The target is peptide methionine sulfoxide reductase MsrA, an enzyme that repairs oxidized methionine. The site on it consists of a helical stretch and several nearby loops.

Target sequence: MAKATFGAGCFWGVEASFRQLHGVQDVAAGYEGGKLDNPTYRDVCTDLTGHAEVVEIDFNPDEIRFEQLLEAFFGLHDPTQLNRQGPDWGTQYRSVIFYHSPEQQTVAQAFIDRLTAEKRFPRPIVTQVVPAATFWRAEEYHQRYLEKRGLATCHI

Starting design, a 63-residue minibinder: GFSVDAFFDRYAPYLPREATRETFRRIFAAWSAGARSDAERRRIGERMLRENSVNFRRNYLRR

A model of the two together, with the target as the first chain:
């Protein structure tokens, strides 16, 4: 079992999207990358902590590769929007990859370079690629939020 | 000297409503751990807003 951590805007939809992938064993919504320990959702919404909304993914690398997770990541959000995602403004909604190994760093950067060379997006990719920090699991209310409301497959 | 509460009061209108005086104090303390002067604390507060708050940048610096 390996871990991957991504921020791609509001973590409700991101969590639901990754949970649907074969080879993904678990997904947790949380906060990562900021200064405040034990942050609440309200703390993060101050737009002052530096935390991103993220999902932490437990995946079986024999069933799904990190590069396949990157393809899903770049397919589910706009990685050209600096410190926002659509109507959601704030550093909490930034596009970010928190890598868990030097290999993940290398693969993520190479993936971004390839997408850039292919001109996959009309503007430069602004996704941050940074070392994993402490993952702060979000309040239980946020976990499986869309699934609990019957919206996990209908938010398109 | 530097007062975190006075600093907050000056910039509160440009921040989300979740940024209360109490919440700001706690977050500022996290950013300013290790600061050794009031000048350094002011610089940290200014960087905290300018570099980490999209709402501050949009609402205050947009002008």

The target's helical residues R42, D43, C45 and T46 lead into a loop carrying D47, L48 and T49. Its loop residues K35, L36, N83 and W89 through Q92 complete the site. The binder meets this surface with helices 2, 3 and 4 and two loops.

All structures and binding effects here are computed, and confirming them would take experiments. Each mutant is built on the running best, which at first is the starting design.

## Mutant 1: E18->D + I27->M

Binder loop residue E18 lies against target R42, C45 and T46, while I27 in helix 2 touches target T46, L48 and T49. The pair, when placed in the running best, shifts predicted binding unfavorably.

The shorter D18 only grazes target C45 and T46, and M27 trades target T46 for L36. Reduced packing around T46 may explain the loss, though neither mutation is isolated.

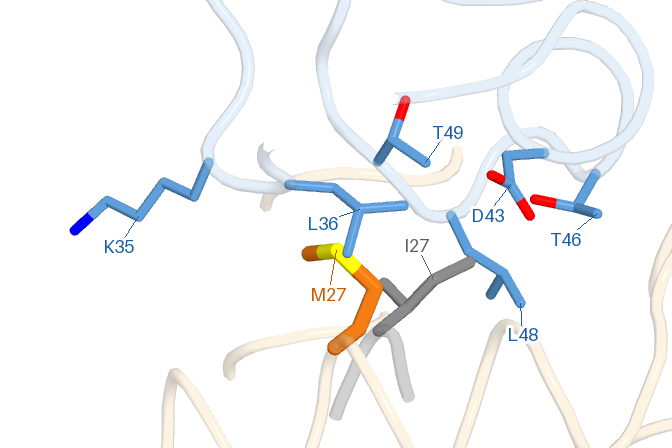
I27->M is shown with the old side chain gray, the new one orange, and target K35, L36, D43, T46, L48 and T49 blue. These views use one predicted model apiece and draw its polar contacts as dashes; only those that persist from model to model count as bonds in the text.

## Mutant 2: P16->I

P16, in the same binder loop, rests on target T46. Relative to the running best, P16->I makes the modelled interaction neither stronger nor weaker.

I16 finds no lasting partner, and binder L15 and E18 lose contacts too. Binder N52 now reaches target L48, which may compensate. Neutral mutations like this are not carried forward.

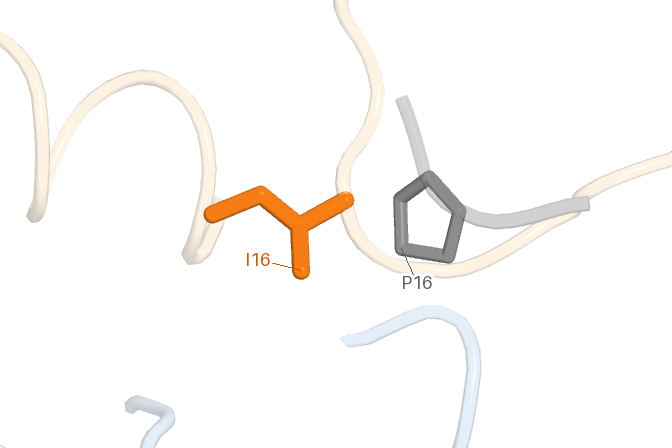
P16->I is shown with the old binder overlaid on the new pose and no target residue near enough to draw.

## Mutant 3: E18->R + R26->A

Binder E18 sits against target R42, C45 and T46, and R26 in helix 2 forms a salt bridge with target D43. Predicted affinity is diminished versus the running best.

The complex has no reliable predicted arrangement, so the new contacts are unknown. Placing a positive charge near target R42 and removing the salt bridge could both contribute.

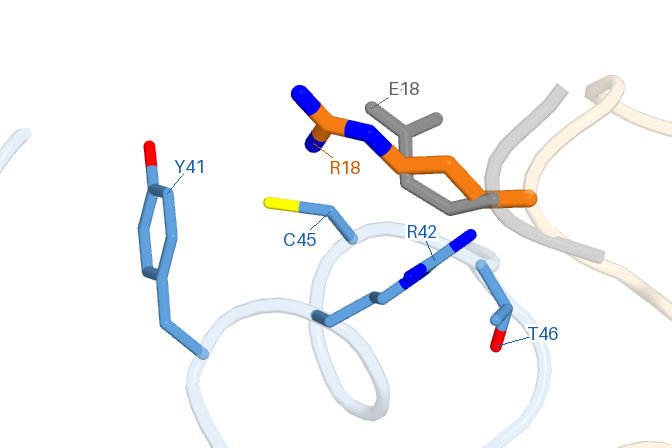
E18->R is shown with target Y41, R42, C45 and T46.

## Mutant 4: E18->L + R58->W

Binder E18, beside the target helix, becomes hydrophobic, as does R58, which leans on target W89 from helix 4. Think of this pair as neutral for predicted binding.

L18 keeps only target C45, and W58 makes no consistent contact. Neither original charge appears essential, at least in this combination.

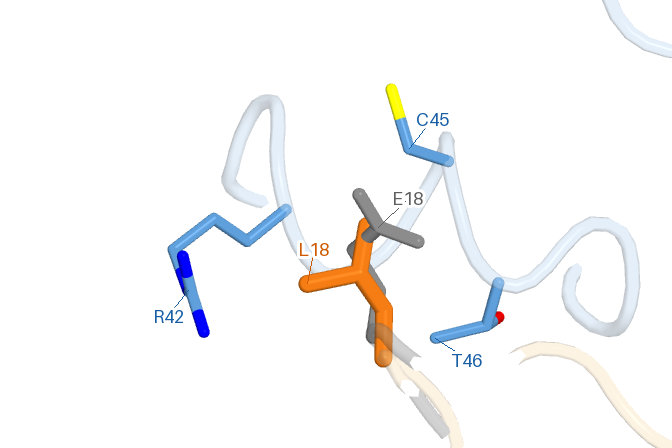
E18->L appears beside target R42, C45 and T46.

## Mutant 5: R26->E + R58->E

Two binder charges are reversed: R26, the partner of target D43, and R58, which touches target W89. Computed binding goes down.

E58 still lies on W89. E26 touches target L36 but brings a negative charge close to D43, so repulsion in place of a salt bridge is a likely cause. Binder S53 and N55 also lose hydrogen bonds to target D47.

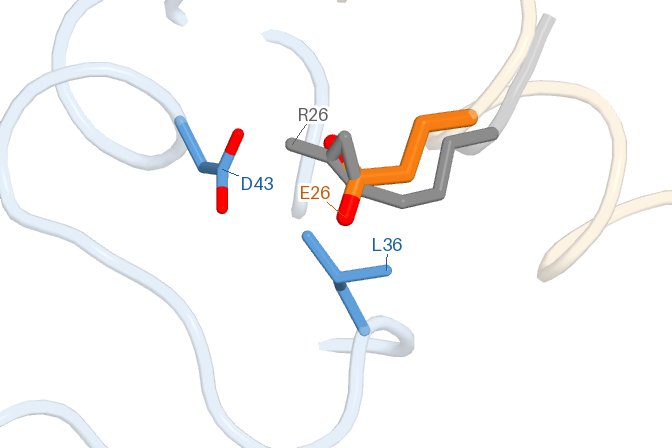
R26->E is drawn with target L36 and D43.

## Mutant 6: I27->M + M48->L

Binder I27 covers target T46, L48 and T49, and binder M48 in helix 3 also meets target L48. With these mutations, the modelled complex seems just as tightly bound.

M27 spreads over target K35, L36, L48 and T49, while the binder's new leucine hardly reaches target L48. New hydrogen bonds, from binder T23 to target D43 and from binder N52 to the backbone of target L48, may offset the lost packing.

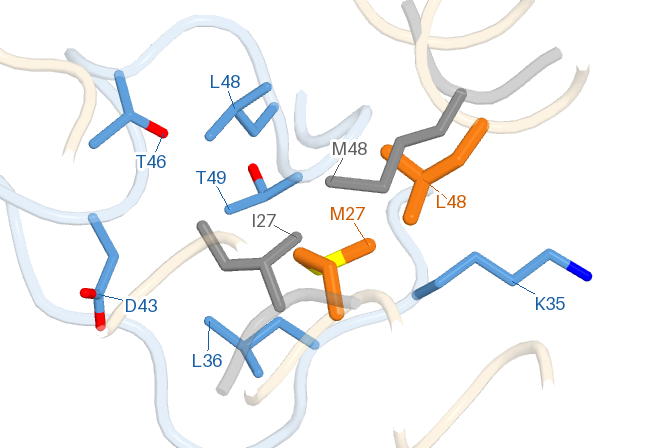
Binder I27->M + M48->L is shown with target K35, L36, D43, T46, L48 and T49.

## Mutant 7: F24->L + S53->H

Binder F24 in helix 2 presses on target L48, and loop residue S53 hydrogen bonds to target D47. Placed in the running best, the pair leaves predicted binding about where it was.

The smaller L24 only brushes target L48, while H53 leaves D47 to lie against that leucine, as does binder N52. Packing around L48 seems to be redistributed with little net effect.

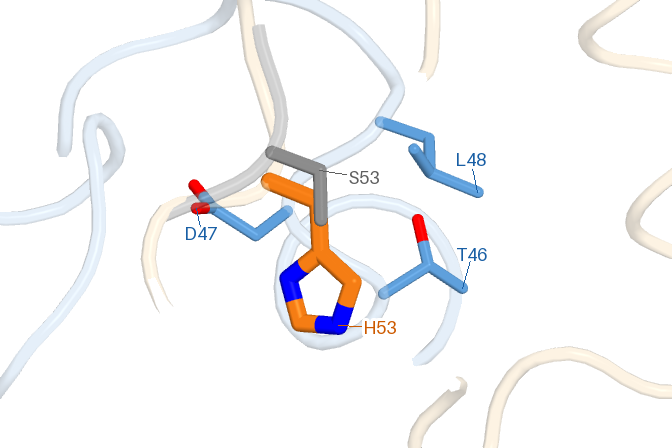
S53->H appears with target T46, D47 and L48.

## Mutant 8: W31->M + R58->V

Binder W31 in helix 2 touches target K35 and hydrogen bonds to the backbone of target L48, while binder R58 contacts target W89. Relative to the running best, the computed interaction is neither stronger nor weaker.

M31 meets target K35 and T49, and V58 stays on W89. Methionine lacks tryptophan's hydrogen bond donor, but binder N52 now bonds to the backbone of target L48, perhaps standing in for it.

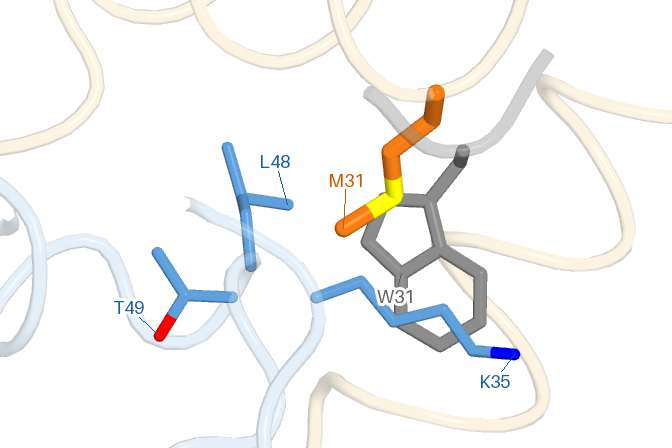
W31->M is drawn with target K35, L48 and T49.

## Mutant 9: E18->K

This mutation reverses the charge of binder E18, the neighbor of target R42, C45 and T46. Expected affinity falls below that of the running best.

K18 retains only C45, and contacts elsewhere are unchanged. Leucine keeps that same contact in mutant 4 with no net penalty, so the likelier problem is positive charge near target R42. That reading also fits the arginine in mutant 3.

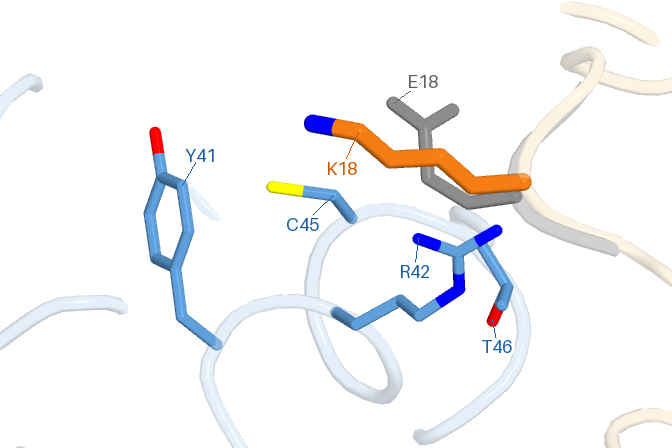
E18->K is shown beside target Y41, R42, C45 and T46.

## Mutant 10: R58->V

Binder R58, which rests on target W89, now changes alone. Think of R58->V as a neutral mutation for modelled binding.

V58 has no stable contact here, binder S53 lets go of target D47, and binder V54 leaves target N83. The contacts do not explain why these losses cost so little, but position 58 appears tolerant.

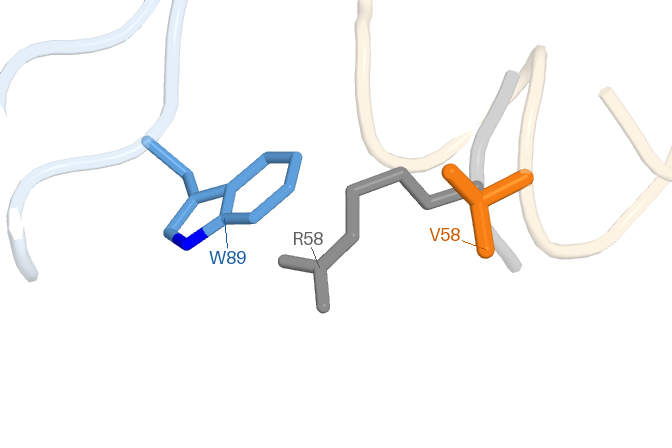
R58->V appears with target W89.

## Mutant 11: R26->H

Histidine replaces the binder arginine that pairs with target D43. Predicted binding stays put.

H26 hydrogen bonds to D43 and lies against both it and target L36. A polar bond with added packing can apparently substitute for the arginine's salt bridge.

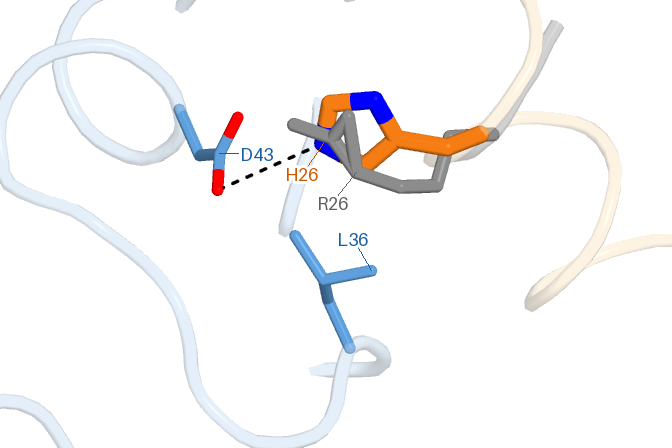
R26->H is drawn with target L36 and D43.

## Mutant 12: R26->S

The same partner of target D43, binder R26, now becomes a small polar residue. With R26->S, the modelled complex seems more loosely bound.

S26 makes only glancing contact with target L36 and none with D43. Polarity alone is probably insufficient when the side chain is too short to reach the carboxylate.

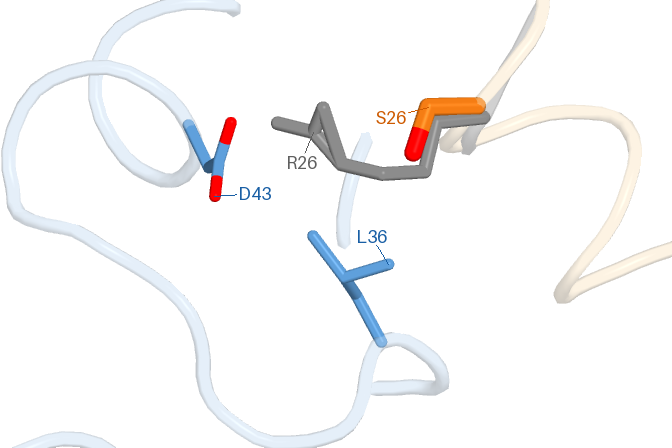
R26->S is shown with target L36 and D43.

## Mutant 13: R26->K

Binder R26, salt-bridged to target D43, is exchanged for the other long, positive side chain. R26->K, when placed in the running best, shifts predicted binding favorably.

K26 keeps the salt bridge and also lies against target L36. The likely advantage is that lysine does both jobs, with its amino group meeting the acid and its hydrocarbon stem meeting the leucine. This mutant becomes the running best.

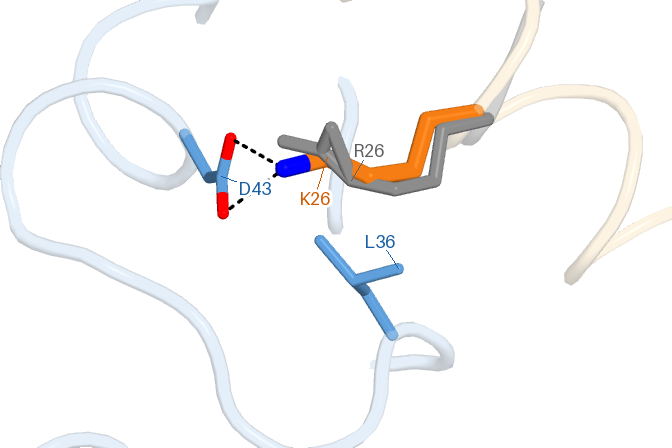
R26->K appears beside target L36 and D43.

## Mutant 14: A30->W + N55->K

In the K26 design, binder A30 in helix 2 touches target L36, and N55 in helix 4 hydrogen bonds to target D47 through both backbone and side chain. Relative to the running best, the pair makes the predicted interaction stronger.

W30 covers target K35, L36 and D37. K55 keeps the backbone bond to D47, lies along that residue and adds a hydrogen bond to the backbone of target C45. Binder S53 gains a bond to the D47 backbone, while binder N52 loses one to target T91. Broader packing or the new polar contacts could be responsible, and both mutations are carried forward.

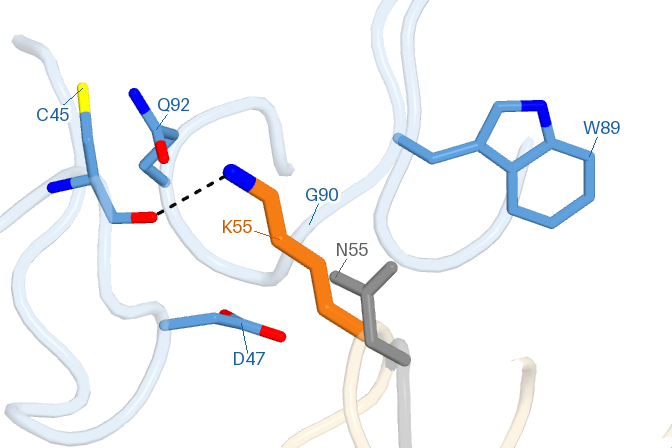
N55->K is shown with target C45, D47, W89, G90 and Q92.

## Mutant 15: R17->P + W30->A

Binder loop residue R17 has no regular target contact, whereas W30 spans target K35, L36 and D37. Predicted affinity is improved over the running best.

P17 just brushes target R42, and the restored A30 still touches K35 and L36. These contacts do not explain the gain. Proline may stiffen the loop in a useful shape, but its effect is not isolated. The tryptophan appears dispensable, and this mutant becomes the running best.

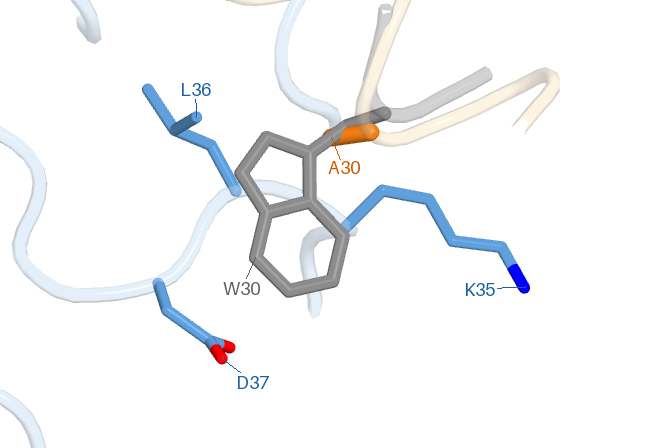
W30->A is drawn with target K35, L36 and D37.

## Mutant 16: L15->I

Binder loop residue L15, which sits against target L48, changes to its isomer. Predicted binding goes down sharply.

I15 scarcely reaches L48. Although binder N52 gains contact there, binder P16 loses target T46, and binder E18 loses target R42 and C45. Isoleucine branches closer to the backbone, which may displace this stretch of loop. L15 is kept.

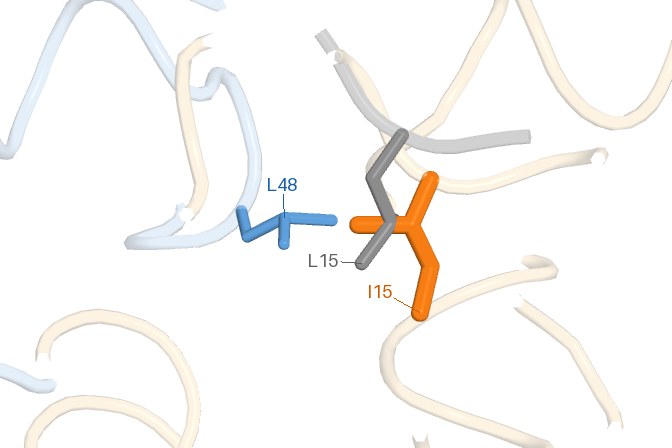
L15->I is shown with target L48.

## The final design and what the target wants

The overall best is mutant 15, which differs from the start by R17->P + R26->K + N55->K. It is predicted to bind far better than the starting design, and its interface is modelled with confidence.

Final sequence: GFSVDAFFDRYAPYLPPEATRETFRKIFAAWSAGARSDAERRRIGERMLRENSVKFRRNYLRR

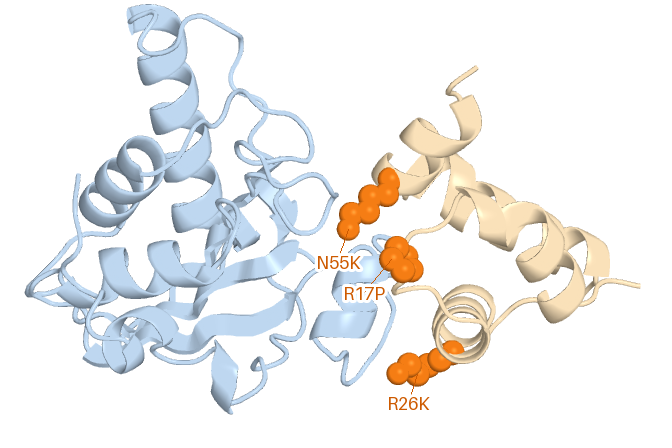
The final complex shows the target in pale blue, the binder in pale orange, and side chains that differ from the start as orange spheres.

The predictions favor a hydrophobic surround for target L48, supplied by binder L15, F24, I27 and M48, with W31 bonding to its backbone. Position 15 strongly prefers leucine to isoleucine, whereas the others each accept another hydrophobic residue in at least one paired mutant.

They also favor polar partners for the target's aspartates. At binder position 26, lysine does best, reaching both D43 and L36, while arginine and histidine are adequate. Target D47 is held by hydrogen bonds from binder S53 and the backbones of V54 and K55. Lysine at 55 and proline at 17 belong to the favored design, though neither is tested alone. Alanine suffices at position 30, and position 58 tolerates variety.

At binder position 18, the predictions support keeping glutamate against target R42, C45 and T46. They argue against a positive charge there, a short or acidic side chain at 26, and isoleucine at 15.